The target is a GIY-YIG domain-containing protein from a Puniceicoccaceae bacterium, possibly just one domain of it.

Target sequence: MSSYSQSGTWSVYIIRCADSTLYTGISTNVTRRFEEHTSSSPRSAKYLRGRTPLELIYAKEIGTQSEATIEERRIKALTKAQKLNLVAELS

Starting binder, a 126-residue nanobody: QVQLQESGGGLVAAGGSLRLSCAASGNISSSIYNGWYRQAPGKERELVASIFSSGTTNYADSVKGRFTISRDNAKNTVYLAMASLKPEDTAVYYCAALPLLGSGSGGYGLKVKYYWGQGTQVTVSS

In silico complex, binder last:
């Protein structure tokens, strides 16, 4: 068993759906993940299916998977208005 | 830095076809994602079609089956083929590019910044 941490840097991202709802996720490759969601591949998030087309509106490099997971939870707890403020300030 | 210029708009009768072109001044292969958006008077700009550098495409429900987005890296151009046009398709059409998202860009992190063209008018008469 490997104790080696994920070699890539984890990022948090926000996607705006066609119905204007916001989805937060994490990935080591935001571009690949955005594409997976948009194409509704088997790897896409269930929440996003049927809410295409999708728009990537935010991405931020965080660090380890654990750190990114903590940030993901923090962002998910924000209101939509607070998430949009985050997008305006950092992107 | 990417500069984008749309062309191919105009006046067309309902049921007709147009092909929009989006010429890029920079290397379009450095964009991970290209999109066509449209904005009718008094409306919010909406995503119509998108294409990833891999070739994956997606469309708004209102245009599925009628519009086709494509990308030609050799010609440094993105296209939107529009068929079976309806008066509801009347809008200014904008192309957009999202450049490659890199990690650790000198401490700046990832940046989501879309580059936009100036737009081309499409008018569909009934």
């Amino acid at each position: 068993m490997s104790s080696y941490s994920q070699s890539g840097t984890w990022s948090v991202y926000i996607i705006r759906c066609a119905d204007s709802t916001l989805y937060t996720g994490i990935s080591t490759n935001v571009t690949r993940r955005f594409e997976e969601h948009t194409s509704s591949s088997p790897r896409s998030a269930k929440y996003l299916r049927g809410r295409t087309p999708l728009e990537l509106i935010y991405a931020k490099e965080i660090g380890t998977q654990s750190e990114a997971t903590i940030e993901e939870r923090r962002i998910k707890a924000l209101t939509k208005a607070q998430k949009l403020n985050l997008v305006a300030e950092l992107s | 830095q990417v500069q984008l210029q749309e062309s191919g708009g105009g006046l067309v009768a309902a049921g007709g076809s147009l092909r929009l072109s989006c010429a890029a001044s920079g290397n379009i292969s450095s964009s991970i994602y290209n999109g066509w958006y449209r904005q009718a008077p008094g409306k919010e700009r909406e995503l119509v079609a998108s294409i990833f550098s891999s070739g994956t495409t997606n469309y708004a429900d209102s245009v599925k089956g009628r519009f086709t987005i494509s990308r030609d890296n050799a010609k440094n151009t993105v296209y939107l083929a529009m068929a079976s046009l309806k008066p509801e398709d009347t809008a200014v059409y904008y192309c957009a590019a999202l450049p490659l998202l890199g990690s650790g860009s000198g401490g700046y992190g990832l940046k989501v910044k879309y580059y936009w063209g100036q737009g081309t008018q499409v008018t569909v008469s009934s």

The site spans a target helix (V30 to S39), a loop around target P53 and a target strand (E55 to E61). At the start, the binder's CDR1 and CDR2 loops face the helix, while CDR3 mainly covers the strand. Numbering is sequential along each chain and follows no antibody scheme, and residues are the binder's unless marked as the target's.

All structures and binding changes here come from computer prediction, with nothing measured in a lab. Each candidate is built on, and compared with, the best design so far, called the reference.

## Candidate 1

Do F52I, S54F, L110F and Y114K leave binding intact? No, they are predicted to impair it severely. In CDR2, I52 loses target T38 and F54 lies against target E35. In CDR3, F110 loses the packing on target V30, and K114 trades a hydrogen bond to the target L56 backbone for a salt bridge with target E55. The whole binder shifts, and no single edit can be blamed.

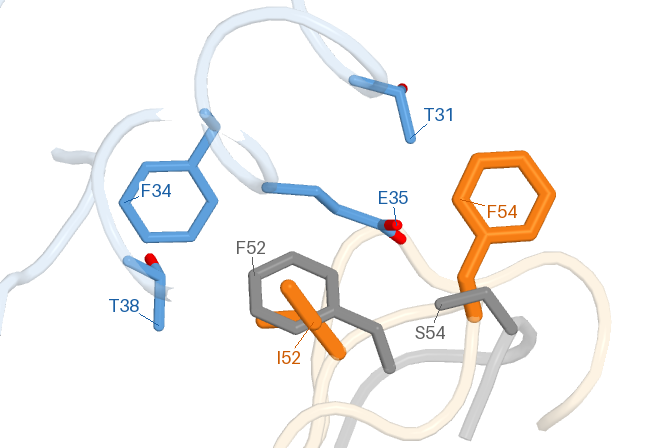
F52I and S54F beside target T31, F34, E35 and T38, with old side chains gray, new ones orange and target residues blue. Only one of the repeated predictions is pictured each time, with dashes for its possible hydrogen bonds; the text counts only contacts that most of the models share.

## Candidate 2

Is the Y114H variant a stronger binder than the reference, or a weaker one? A weaker one, as modelled. Y114 in CDR3 hydrogen-bonds to the backbone of target L56, whereas histidine only grazes target E55 and L56. The shorter side chain probably cannot reach where the tyrosine hydroxyl does.

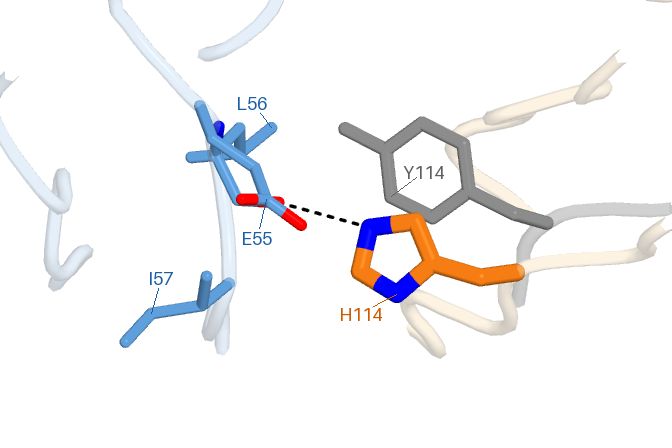
Y114H beside target E55, L56 and I57.

## Candidate 3

Does binding survive F52Q intact? No, predicted binding weakens greatly. F52 in CDR2 rests against target F34, E35 and T38, and with glutamine there the binder cannot be placed reliably. This face of the helix seems to need a nonpolar partner.

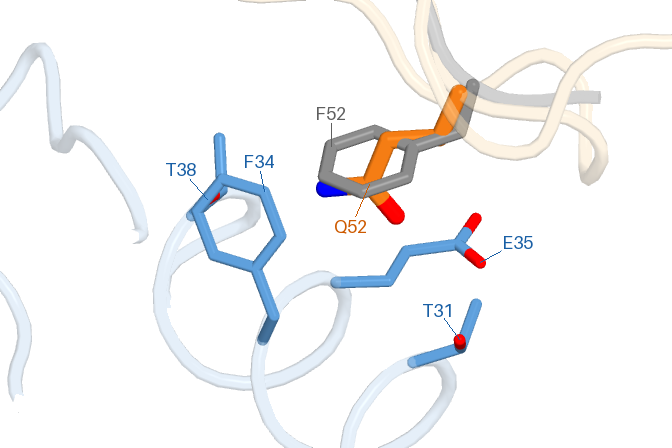
F52Q laid onto the reference pose, with target T31, F34, E35 and T38.

## Candidate 4

Which way does binding move with S54D and V112W? Steeply downward, in the prediction. In the reference, S54 hydrogen-bonds to target E35 and V112 lies along target L56 to A59. The variant has no dependable pose. Aspartate may repel the glutamate, or tryptophan may be too bulky for the strand.

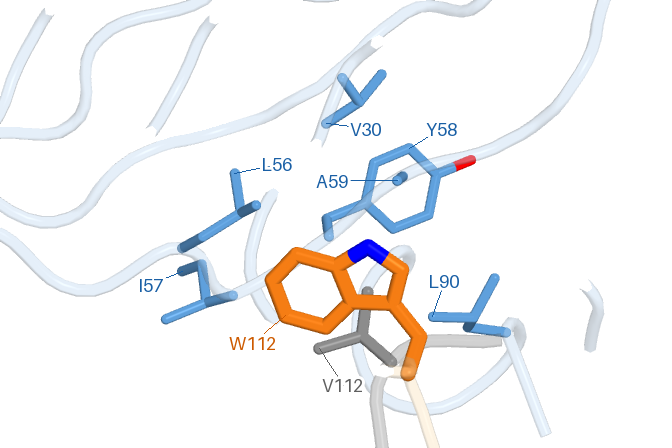
V112W with target V30, L56 to A59 and L90.

## Candidate 5

If I order the variant with F52L and S53R, should I expect better or worse binding? Better; predicted binding improves. L52 keeps target E35 and T38 but lets go of target F34, and R53 brushes target E35 where serine had no steady contact. S54 and T56 lose their hydrogen bonds to target E35, while framework Y37 gains one to target E55. Leucine may let CDR2 settle differently while staying nonpolar. Both edits enter the reference.

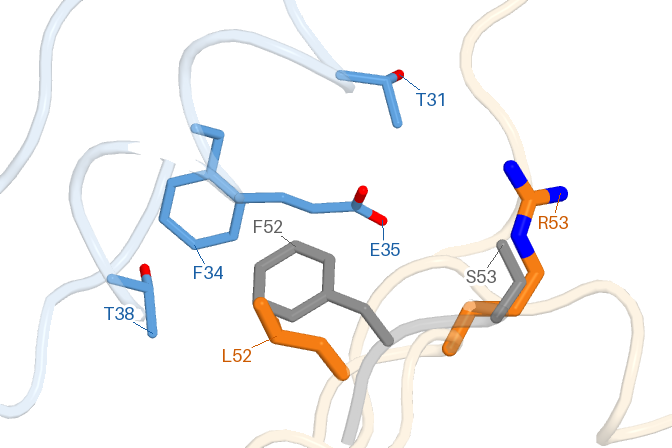
F52L and S53R beside target T31, F34, E35 and T38.

## Candidate 6

Suppose I32V were present: would this be a poorer binder? Yes, a far poorer one by prediction. This CDR1 residue leans on target T31 as either isoleucine or valine. The side chain is only one carbon smaller, and the contacts do not explain so large a drop.

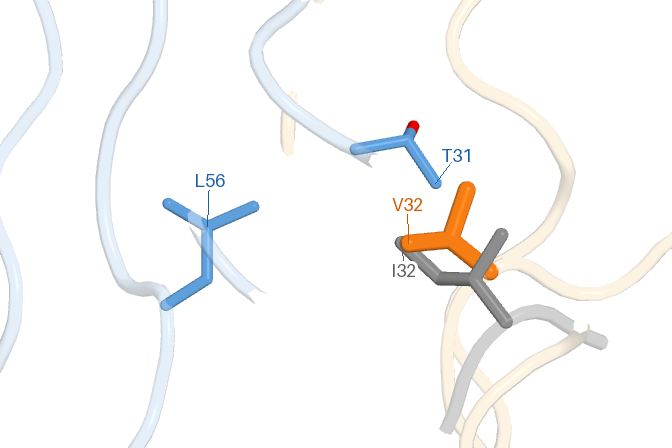
I32V with target T31 and L56.

## Candidate 7

Do N58D and L110T leave binding intact? No, computed binding suffers badly. In CDR2, D58 stays against target P53 and turns its packing on target T52 into a hydrogen bond. In CDR3, L110 covers target V30 and A59, but threonine only skims target A59 and K60. Lost hydrophobic cover is a plausible cause, though the new charge could also matter.

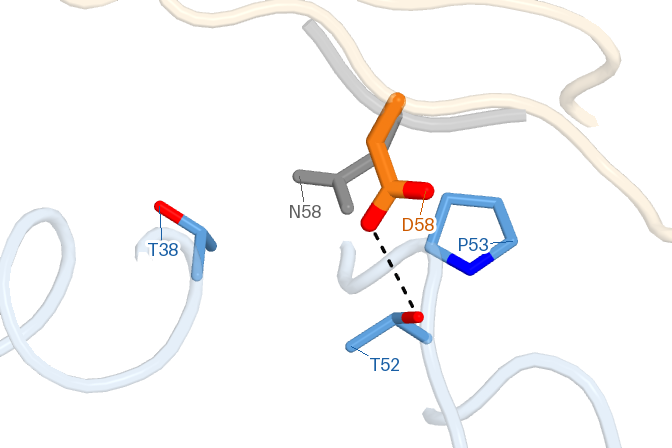
N58D beside target T38, T52 and P53.

## Candidate 8

Which better describes the S54N variant, stronger or weaker? Neither; it is predicted to bind about equally. S54 has no lasting contact in this reference. Asparagine reaches target S39 with a hydrogen bond, and R53 gains a salt bridge to target E35. Such polar contacts may only repay the cost of displacing water. The reference keeps serine.

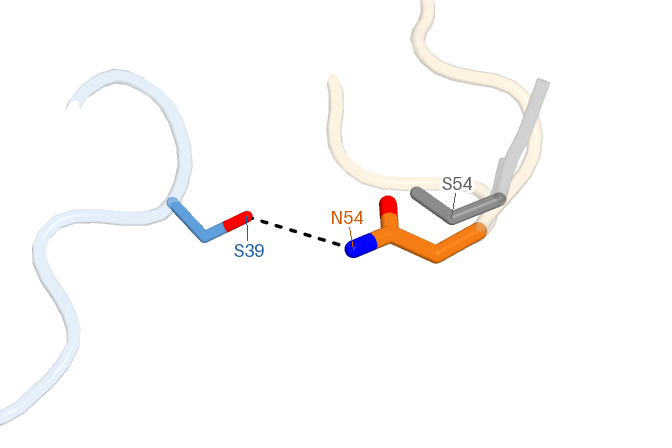
S54N with target S39.

## Candidate 9

Does binding survive S50F, L52E, G109S and L110N? No, it weakens sharply in the model, and no reliable pose emerges. Two leucines turn polar: L52, which sits on target E35 and T38, and L110, which sits on target V30 and A59. E52 might also repel target E35. The other edits enlarge residues near target P53 and E61, so the causes cannot be separated.

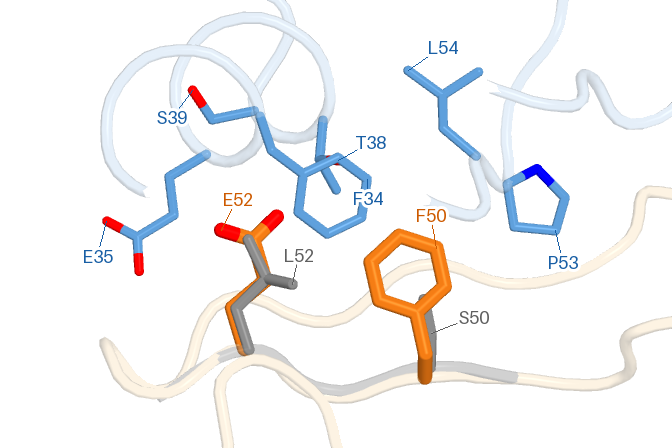
L52E and S50F laid onto the reference pose, with target F34, E35, T38, S39, P53 and L54.

## Candidate 10

In which direction do L98R and Y114E move binding? Far downward, as computed. Both original CDR3 residues press on target L56. R98 forms a salt bridge with target E55 and a hydrogen bond to the target L56 backbone, but comes close to the like-charged target R16. E114 loses the tyrosine's contacts. That loss and the repulsion may together outweigh the new bonds.

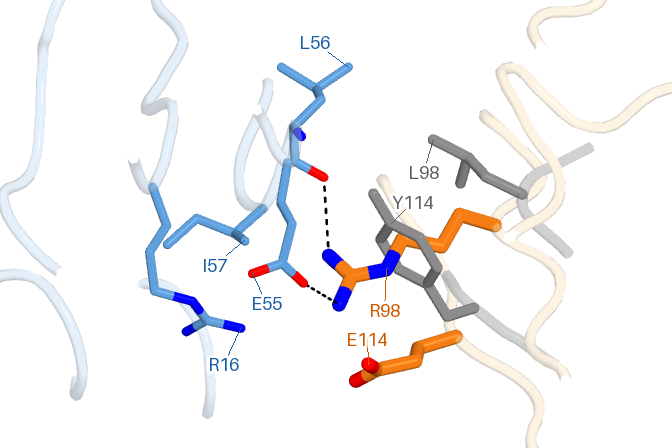
L98R and Y114E with target R16, E55, L56 and I57.

## Candidate 11

I am considering ordering L98V: does it bind better or worse than the reference? Better, according to the prediction. Valine largely withdraws from target L56, where leucine packed. Y33 and L47 gain contact with target E55, I32 moves from target T31 to F34, and L101 leaves target V30. The smaller side chain may help by letting its neighbours reseat. L98V is carried forward.

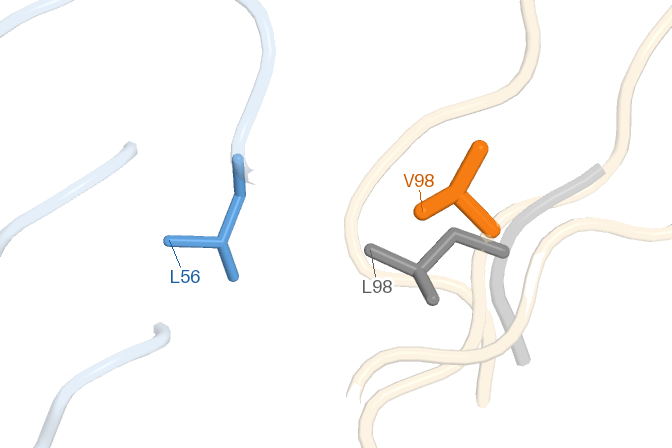
L98V beside target L56.

## Candidate 12

Would I32V and S54N together make a poorer binder? No, it is expected to be about as good as before. V32 touches target T31 and L56 as well as F34, and N54 settles against target E35, which serine only grazed. I32V was costly in candidate 6, so its effect apparently depends on the surrounding sequence. The reference is unchanged.

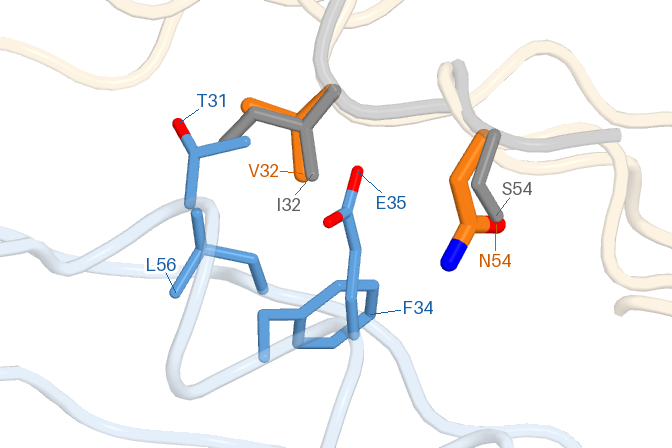
I32V and S54N with target T31, F34, E35 and L56.

## Candidate 13

Does Y114V leave binding intact? No, it greatly impairs predicted binding. Valine's side chain cannot make the tyrosine's hydrogen bond to the target L56 backbone, and the binder's placement becomes uncertain. Together with Y114H, this suggests that the position needs the reach and hydroxyl of tyrosine.

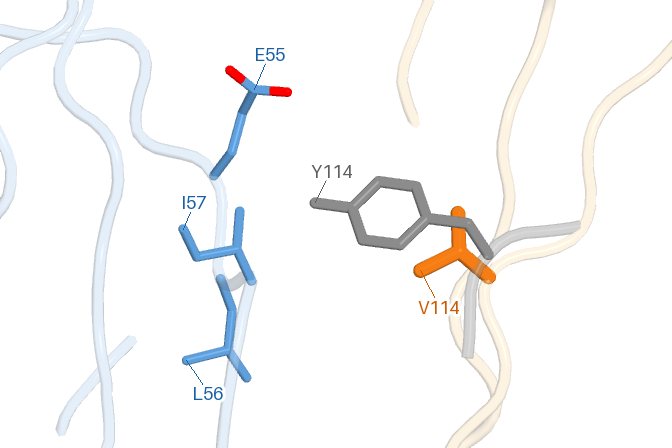
Y114V laid onto the reference pose, with target E55, L56 and I57.

## Candidate 14

With I32V, S54N, N58A and Y108R, is the binder stronger or weaker? Stronger, as modelled. V32 adds target L56 to its contact with target F34, which L52 now also reaches, and the N54 backbone hydrogen-bonds to target E35. A58 keeps target P53 but gives up target T52 and a hydrogen bond to the target T38 backbone. R108 in CDR3 only brushes target E61, where tyrosine packed.

Comparison with candidate 12 suggests that N58A, Y108R or both tip the balance, although their own reduced contacts do not show why. All four edits join the reference.

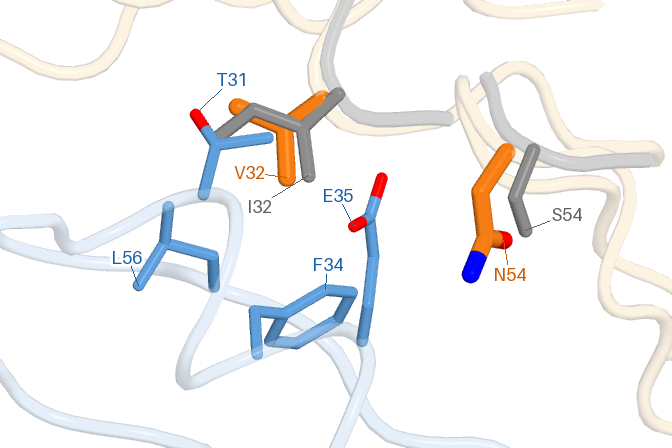
I32V and S54N beside target T31, F34, E35 and L56.

## Candidate 15

Does binding come through L52F intact? No, it is predicted to fall sharply. The restored phenylalanine meets target F34, E35 and T38 just as leucine does, but the N54 backbone loses its hydrogen bond to target E35. The larger ring may nudge CDR2 out of position, which would fit candidate 5.

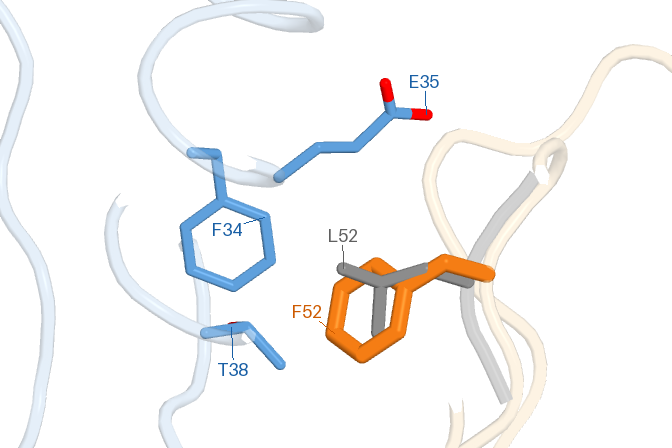
L52F with target F34, E35 and T38.

## Candidate 16

Where does binding go with R53H, N54H, G107H and V112S? A long way down in the prediction, with no trustworthy pose. In the reference, R53 and N54 engage target T31 and E35, G107 lies near target E61, and V112 covers target L56 to A59. Serine would offer that strand less nonpolar surface, but any of the edits could contribute.

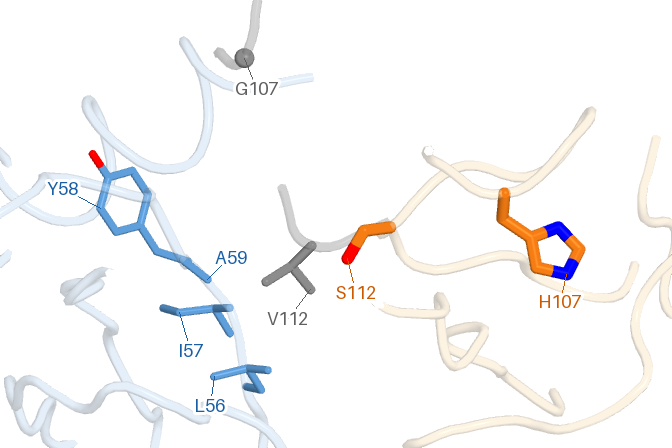
V112S and G107H laid onto the reference pose, with target L56 to A59.

## Candidate 17

Before I order R53N, L100G, V112N and Y114L together, is that variant better or worse? Much worse; computed binding drops and the pose is unresolved. The edits replace side chains that touch target T31 and V30 on the helix, along with the valine and tyrosine that hold the strand. Given candidate 13, losing the tyrosine might be enough by itself.

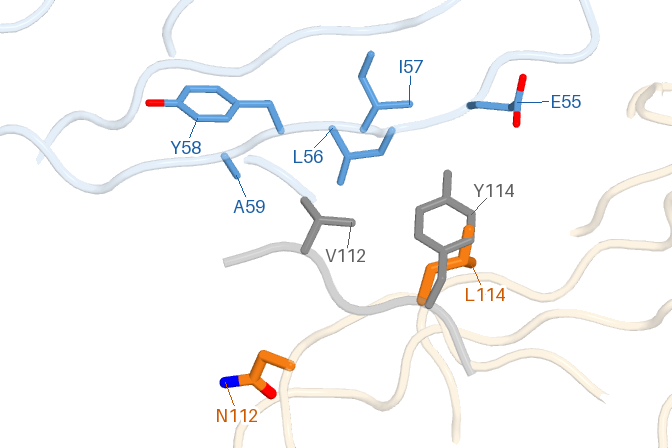
V112N and Y114L laid onto the reference pose, with target E55 to A59.

## Candidate 18

Suppose the binder carried K111S: would it bind more poorly? Yes, by prediction it would. K111 in CDR3 lies against target S91 at the end of the chain, while serine finds no consistent partner. The length of lysine probably makes this contact possible.

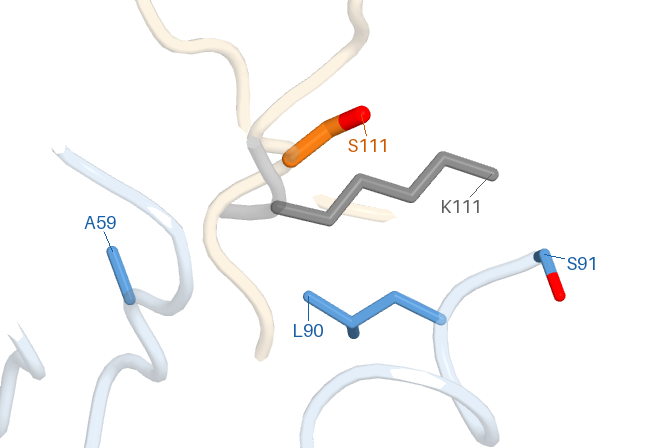
K111S with target A59, L90 and S91.

## Candidate 19

Do V32L, S50L, A58F and G109S leave binding intact? No, they impair modelled binding. L32 keeps the valine's partners, L50 closes on target P53, F58 spreads onto target T38 and T52, and S109 loses a faint contact with target E61. Despite further gains elsewhere, L52 leaves target F34 and E35, and Y33 no longer rests on target E55. The added bulk may displace better-fitting contacts.

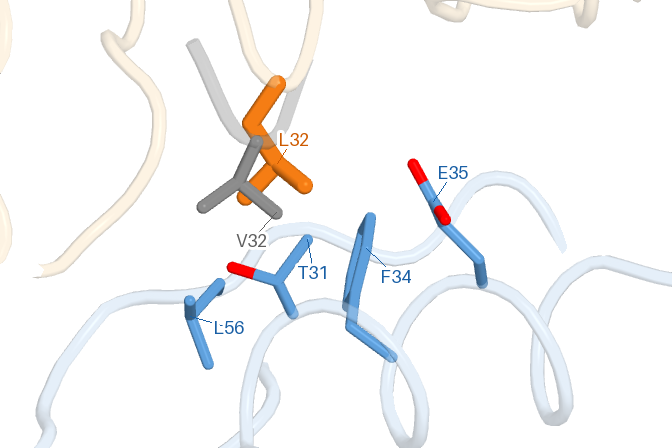
V32L beside target T31, F34, E35 and L56.

## The resulting design

The best design is candidate 14, which is predicted to bind far better than the start. It carries I32V, F52L, S53R, S54N, N58A, L98V and Y108R.

Final sequence: QVQLQESGGGLVAAGGSLRLSCAASGNISSSVYNGWYRQAPGKERELVASILRNGTTAYADSVKGRFTISRDNAKNTVYLAMASLKPEDTAVYYCAAVPLLGSGSGGRGLKVKYYWGQGTQVTVSS

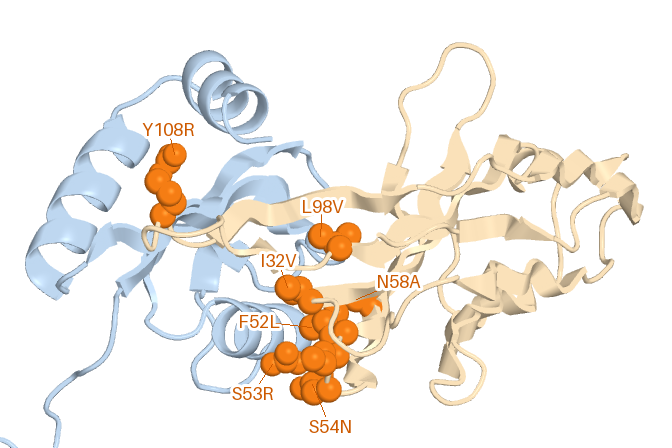
The whole final complex, with the target pale blue, the binder pale orange and side chains that differ from the start as orange spheres.

What does this target want from a binder? Along the strand, the predictions favor tyrosine at 114, whose hydroxyl can reach the target L56 backbone. They also favor a compact, nonpolar V112 over target L56 to A59 and a leucine at 110 beside it, although those positions change only alongside other edits. A small valine suits 98, and a long lysine at 111 reaches target S91. Y33, Y37 and L47 surround target E55.

On the helix, the predictions favor leucine at 52, nonpolar but smaller than phenylalanine, against target F34, E35 and T38. V32, R53, N54, T56 and L100 complete that face, and A58 sits on target P53, though the value of valine at 32 depends on its setting.

The predictions argue against a polar or aromatic residue at 52, replacing Y114, shortening K111 and, less certainly, polar or bulky residues at 110 and 112. They also suggest caution with acidic groups near target E35 and basic ones near target R16. An added hydrogen bond or salt bridge does not by itself signal better predicted binding, and side chains of the fitting size appear to matter more.